Refining a helical minibinder against a DinB-like protein

The target is a DinB-like domain-containing protein from an unclassified member of the Armatimonadota, and the sequence used here may be just one domain of it.

Target sequence: MTEDIFEALSHSPRIVERMLRVFPTDRLDDKIPVADFSPRQAVAMLADAEQVILDRIRAAHNKPGTIMEWYDAESRKDEHHFDDKNVFHEAEVFESRRQMTLAYLRGLSPADFDKEIQFTGREAFTIGEYLSLVLAHDIEFIGHLSTFLATEVATVS

The binder is a 64-residue miniprotein with three helices.

Starting sequence: DLFKKLLDKAEEIVDKISSGTLTEEDVKEFQKLKKEVKIKFFGKNNPEFQIKIAKFLAKFFKID

The two are predicted to dock like this:
């Protein structure tokens, strides 16, 4: 289970990067039909969220019981200007940060994955549960990007 | 393993985008696998975790 999820998490940045290589540059700022963000913003959000993800895992590991703020993409979008980012740079940042996250996780003992990440006014997650949430997040972003490419950009054959 | 199937299909989609051979059926199969992964690991068999996932994802996407 744990090794399978690590393998899954390691593929997300590669898939995103490869999608960007085939993405028309003039569509990177068009709104994804089922979301309130563009492909450029999506990649920037992935890169930004990954730094927060690693910080949360480190906190749970090093200082169990630390209460942290929930990640709020909308408030961060306003503060970090995701629509101004260089999308290829952000994909590199996402990959680099994901590699750091995986390296950290591989250094943990099995018991460490039962340690909790606690959030103000929200339920706690074990580190193991949190990784499943991160994967679900990746899958949703990749799915929406793939659908946009297939239905709005690529010629279907 | 369902995760492996999803990963393999995601890689296939990228390969087909690169070669210009992606079909609408490829995308539908990926969406179906994505849904099956969500149901199996995050849905009916763990309803408490399903709520956690829904709350986690709601901030990024329009609710349908």
């Amino acid at each position: 289970m744990t090794e399978d999820i690590f393998e899954a998490l390691s593929h997300s940045p590669r898939i995103v990067e490869r999608m960007l290589r085939v993405f028309p540059t003039d569509r990177l700022d068009d709104k994804i039909p089922v979301a309130d963000f563009s492909p450029r913003q999506a990649v920037a959000m992935l890169a930004d969220a990954e730094q927060v993800i690693l910080d949360r895992i480190r906190a749970a590991h090093n200082k169990p019981g630390t209460i942290m703020e929930w990640y709020d993409a909308e408030s961060r979008k306003d503060e970090h200007h995701f629509d101004d980012k260089n999308v290829f740079h952000e994909a590199e940042v996402f990959e680099s940060r994901r590699q750091m996250t995986l390296a950290y996780l591989r250094g943990l003992s099995p018991a460490d994955f039962d340690k909790e990440i606690q959030f103000t006014g929200r339920e706690a997650f074990t580190i193991g549960e949190y990784l499943s949430l991160v994967l679900a997040h990746d899958i949703e972003f990749i799915g929406h990007l793939s659908t946009f490419l297939a239905t709005e950009v690529a010629t279907v054959s | 393993d369902l995760f492996k199937k999803l990963l393999d299909k995601a890689e296939e989609i990228v390969d087909k985008i690169s070669s210009g051979t992606l079909t609408e059926e490829d995308v539908k199969e990926f969406q179906k696998l994505k849904k099956e992964v969500k149901i199996k690991f995050f849905g009916k068999n763990n309803p408490e975790f399903q709520i956690k996932i829904a709350k986690f994802l709601a901030k990024f996407f329009k609710i349908d």

The site takes in the target's N-terminal helical stretch from D4 to V22 and its C-terminal one from E129 to T151, along with nearby segments around F37, W70 and R122. All structures and changes in binding described here come from prediction, not measurement. Edits always refer to the binder, and each mutant is made from the best design so far.

1. Against the target, the F41Q+F60Y form is predicted to perform worse than the starting design. Glutamine replaces an aromatic ring in helix 2, and a ring in helix 3 gains a hydroxyl. Neither design can be placed reliably on the target, so there are no contacts to explain the difference. The starting design stays.

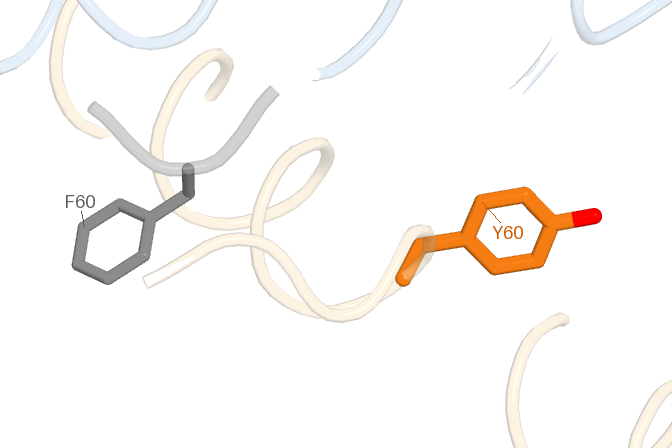
F60Y, with the old binder laid onto the new pose, in a scheme of gray for the old side chain, orange for the new and blue for target residues, though none is close enough to draw here. In every panel, a dashed line is a polar contact in that particular model; a bond that most other predictions lack is treated as absent in the text.

2. In the L6Y+V14E+I53V variant, predicted recognition of the target is poorer than in the starting design. Helix 1 becomes more polar, and helix 3 loses a little hydrophobic bulk. The binding mode is still uncertain, so I cannot tie the loss to any one edit. None is kept.

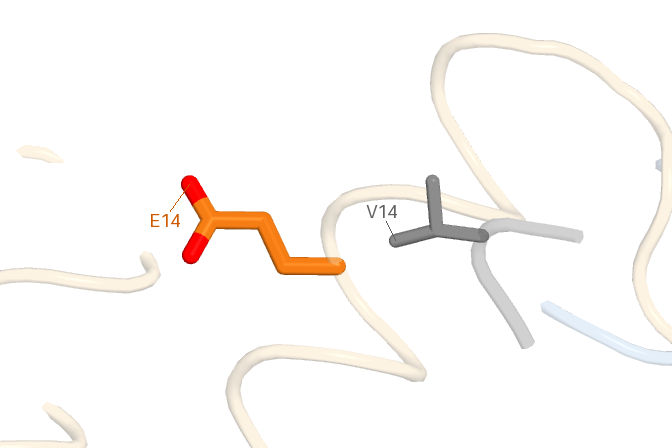
V14E, with the old binder laid onto the new pose and no target residue near enough to draw.

3. Next comes V27I+K52V+F56I, which diminishes computed binding. All three new residues are beta-branched, and helix 3 gives up a charge and an aromatic ring. With no dependable model of the complex, the cause remains open, and we keep the starting design.

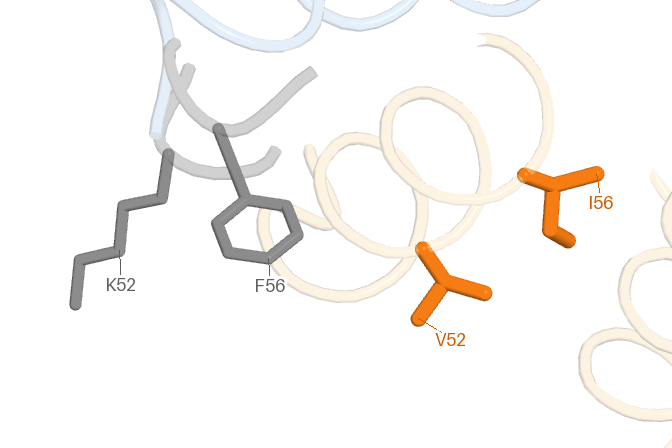
K52V and F56I, with the old binder laid onto the new pose and no target residue within drawing range.

4. If K34W+K55E is applied to the binder, binding is expected to go up. A well-defined complex now appears. In helix 2, W34 lies against target E140, G143 and H144 and hydrogen bonds to the backbone of target I139. Glycine leaves room on a helix surface, which plausibly suits the broad indole. In helix 3, E55 forms a salt bridge with target R122, which a lysine would tend to repel. The edits share the credit, and both are carried forward.

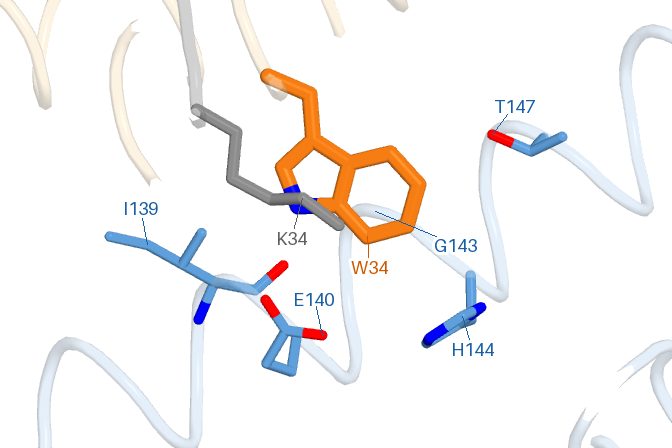
K34W with target I139, E140, G143, H144 and T147.

5. The D1E+F56Y form is modelled as on a par with the best design so far. At the binder's N-terminus, glutamate leaves a negative charge near target D4, just as aspartate did. Y56 in helix 3 touches the same target residues as the phenylalanine, namely W70, L133 and H137. The chemistry hardly changes, and neither edit is adopted.

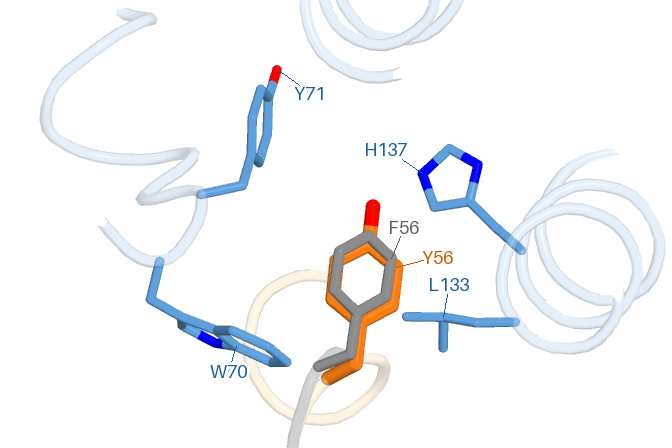
F56Y with target W70, Y71, L133 and H137.

6. In the F41L+I51K+L57F variant, predicted recognition is about equal to that of the best design so far. Binder residue 41 trades contact with target L135 for A136. In helix 3, F57 keeps the leucine's contacts with target H137 and E140 and adds A136, while residue 51 has no lasting partner as either isoleucine or lysine. These look like even exchanges, and none is retained.

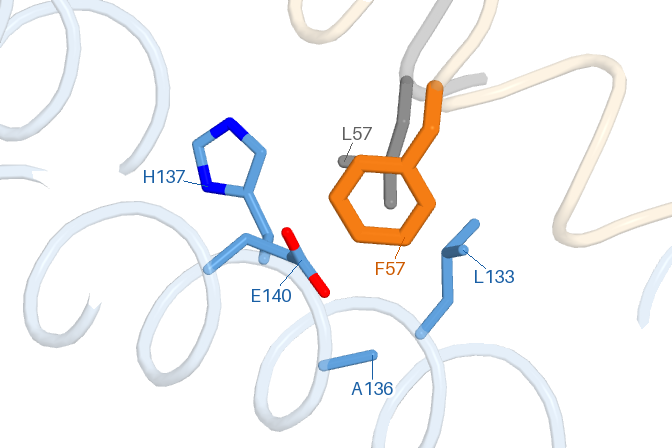
L57F with target L133, A136, H137 and E140.

7. With L6F+K38R+I53L, computed binding is greatly enhanced. In helix 1, F6 keeps the leucine's contact with target I139 and extends to I142. In helix 2, where lysine only grazed target E140, R38 makes a salt bridge. L53 in helix 3 meets target L133 and A136, as isoleucine did. Elsewhere, binder W34 switches its hydrogen bond to target E140, binder E11 gains one to target H11, and binder L22 pairs backbones with target S157. Wider hydrophobic coverage and better pairing of the glutamate probably contribute, though no edit is isolated. All three are kept.

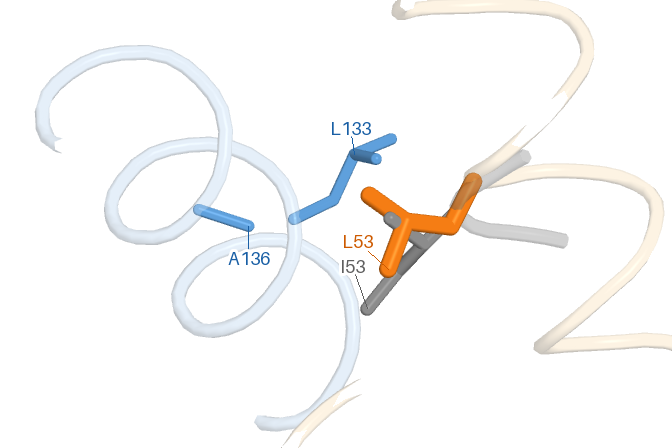
I53L with target L133 and A136.

8. If F49V+F60A is applied, binding is predicted to fall steeply. Both edits remove rings from helix 3. F49 rested against target S132, while F60 sat among target F37, M45, Y71, A73, H137 and F141. Alanine cannot fill such a pocket, which makes it the likelier culprit, although valine may also matter. The complex is no longer well defined, and both edits are dropped.

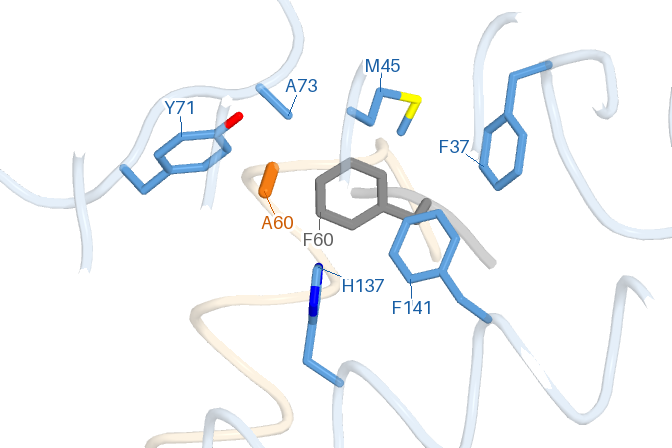
F60A, with the variant laid onto the earlier design's pose, beside target F37, M45, Y71, A73, H137 and F141.

9. Against the target, the I17V+E48K form is predicted to outperform the best design so far. V17 in helix 1 retains the isoleucine's contacts with target V22, L149 and A154. At the start of helix 3, E48 pressed a negative charge against target E123, whereas K48 has no consistent partner. Relief of that repulsion is a reasonable explanation, particularly since binder F60 and F61 each lose some packing. Both edits go forward.

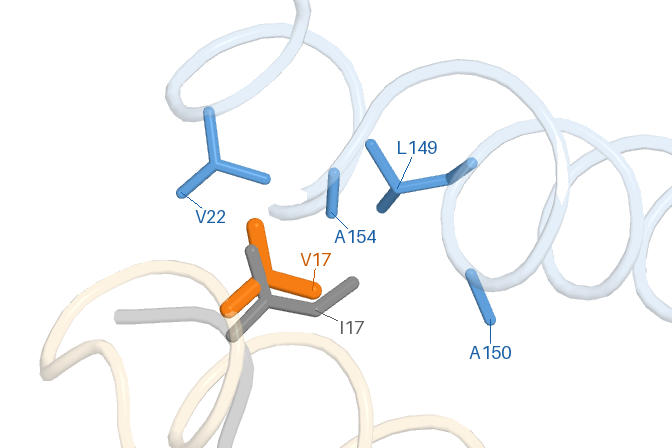
I17V with target V22, L149, A150 and A154.

10. In the E11D+L22I variant, modelled recognition matches that of the best design so far. The shorter acid in helix 1 keeps the salt bridges to target R14 and R18, losing the hydrogen bond to H11 but gaining a backbone one with R18. In the loop after this helix, I22 only brushes target A150 and lacks the leucine's backbone bond to target S157. Preserving the charge pairing may be enough to absorb these small losses. Neither edit is taken up.

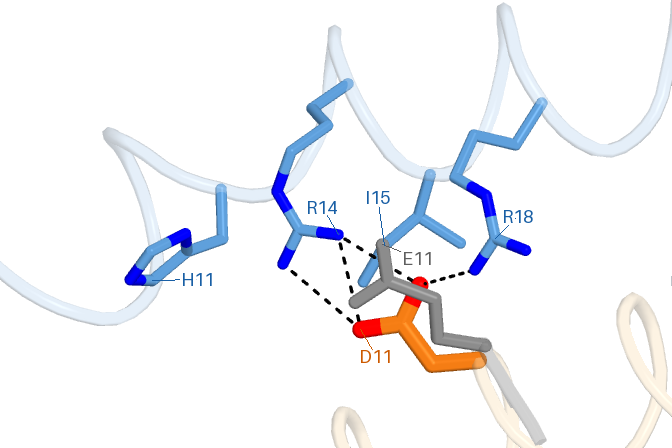
E11D with target H11, R14, I15 and R18.

11. Here we examine L22F+K62R, and predicted binding is sharply diminished. F22 contacts target A150 and A154 but loses the backbone bond to S157, a loss that was tolerated with isoleucine. Near the binder's C-terminus, lysine only skimmed target V34 and D36, whereas R62 pairs backbones with the first and forms a salt bridge with the second. On paper this looks favorable, so the contacts do not explain the drop. Both edits are discarded.

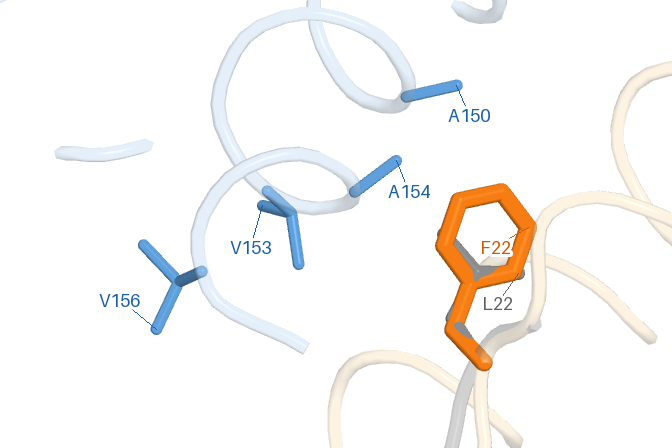
L22F with target A150, V153, A154 and V156.

12. If F6L+E11P+V17P is applied, expected binding goes far down, and the model no longer settles on a binding mode. The edits remove the ring against target I139 and I142, the acid paired with target R14 and R18, and the valine against target V22, L149 and A154. Proline also lacks the amide hydrogen a helix needs, so two of them probably disrupt helix 1. The best design so far stands.

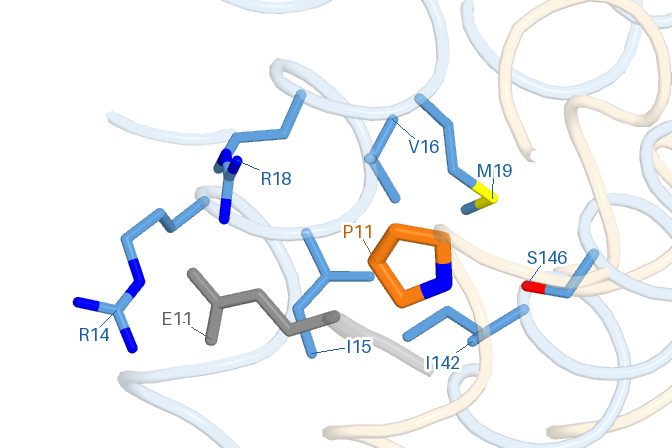
E11P, with the variant laid onto the earlier design's pose, near target R14, I15, R18, M19, I142 and S146.

13. The F30E+F41Y+K62R form is computed to perform worse than the best design so far. In helix 2, F30 covered target G143 and S146, while E30 hydrogen bonds to S146 and T147. Y41 keeps contact with target A136 but loses L135 and I139. R62 again forms a salt bridge with target D36. I suspect the new polar bonds do not repay the lost hydrophobic packing, though the arginine could also contribute. None is kept.

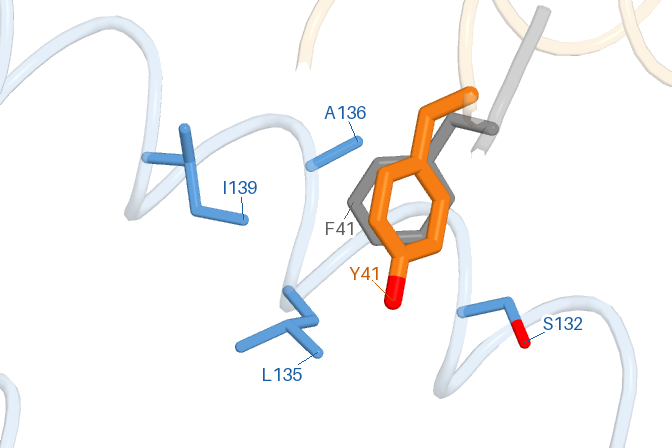
F41Y with target S132, L135, A136 and I139.

14. In the D15P+F41M+L53F variant, predicted recognition is far poorer than in the best design so far, with no reliable placement on the target. Proline enters helix 1 and removes a salt bridge to target R18. Flexible methionine replaces the ring against target L135, A136 and I139, and a bulkier ring replaces the leucine against target L133. Helix disruption is my first guess, but any of these could hurt. All are set aside.

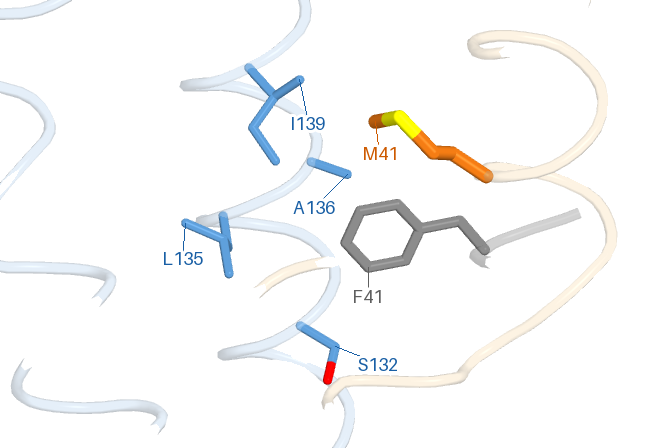
F41M with target S132, L135, A136 and I139.

15. With D1S+K52T+F60Y, modelled binding is enhanced. S1 contacts target D4 without the aspartate's negative charge. T52 gives up the lysine's bonds to target E129 and the A124 backbone, and nestles against target W70, F125 and L133. Those polar partners are picked up by binder N46 and K48, respectively. Y60 loses target Y71 and H137, gains F37 and M45, and hydrogen bonds to the A73 backbone, so its hydroxyl appears to be satisfied. F60Y also featured in mutant 1, a reminder that a combined result cannot judge a single edit. All three are carried forward.

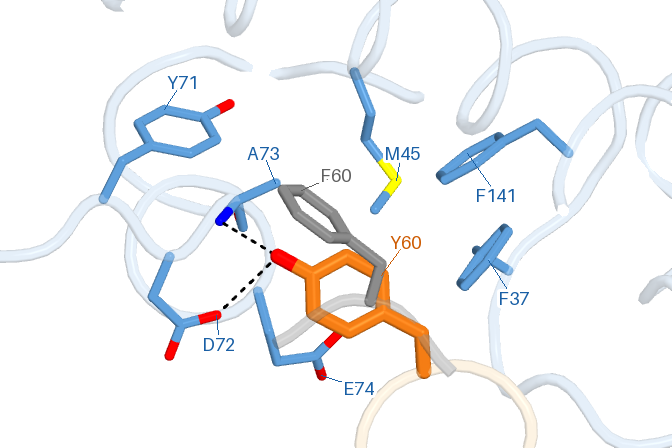
F60Y with target F37, M45, Y71, D72, A73, E74 and F141.

16. If S18G+F56I+L57F is applied, binding is predicted to go down. Binder residue 18 only grazes target V22 either way, though glycine may loosen helix 1. F56 lay against target H137, E140 and F141, whereas I56 makes only glancing contact with L133 and H137. Binder Y60 also loses its hydrogen bond to target A73. F57 keeps the contact with target E140 and was tolerated in mutant 6, so losing the ring at 56 seems the likelier cause. These edits are not kept.

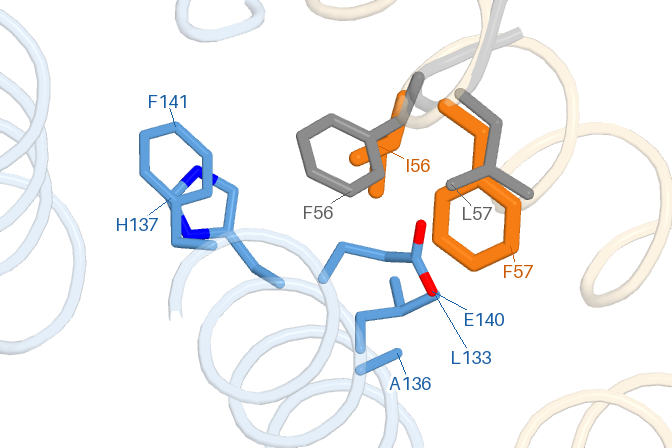
F56I and L57F with target L133, A136, H137, E140 and F141.

The best design overall is mutant 15, which carries D1S+L6F+I17V+K34W+K38R+E48K+K52T+I53L+K55E+F60Y. It has a confidently modelled interface and is predicted to bind far better than the starting design.

Final sequence: SLFKKFLDKAEEIVDKVSSGTLTEEDVKEFQKLWKEVRIKFFGKNNPKFQITLAEFLAKYFKID

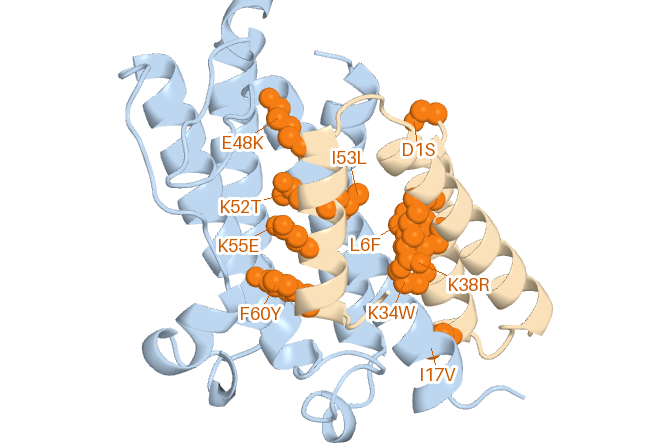
The whole final complex, with the target pale blue, the binder pale orange and side chains that differ from the start as orange spheres.

The predictions favor a binder that covers the target's C-terminal helix with large hydrophobic side chains. In the binder, that means phenylalanine at 6 against target I139 and I142, phenylalanine at 30 and tryptophan at 34 around target G143, and phenylalanine or leucine at 41 near target A136. Helix 3 contributes rings at 49, 56, 60 and 61, with tyrosine at 60 both occupying the pocket beside target F37, M45 and F141 and reaching the backbone of A73. Smaller side chains suit binder 17, 52 and 53, here valine, threonine and leucine.

Around this packing, the models favor complementary charge: acids at binder 11 and 15 for the target's R14 and R18 patch, arginine at 38 for target E140, glutamate at 55 for target R122, and lysine at 48 near target E123 and E129, with no acid at 1 beside target D4. They argue against prolines in helix 1, shrinking the rings of helix 3, polar replacements at 30 and 41, and phenylalanine at 22 together with arginine at 62. Since every edit was tested alongside others, these preferences are inferences from combinations.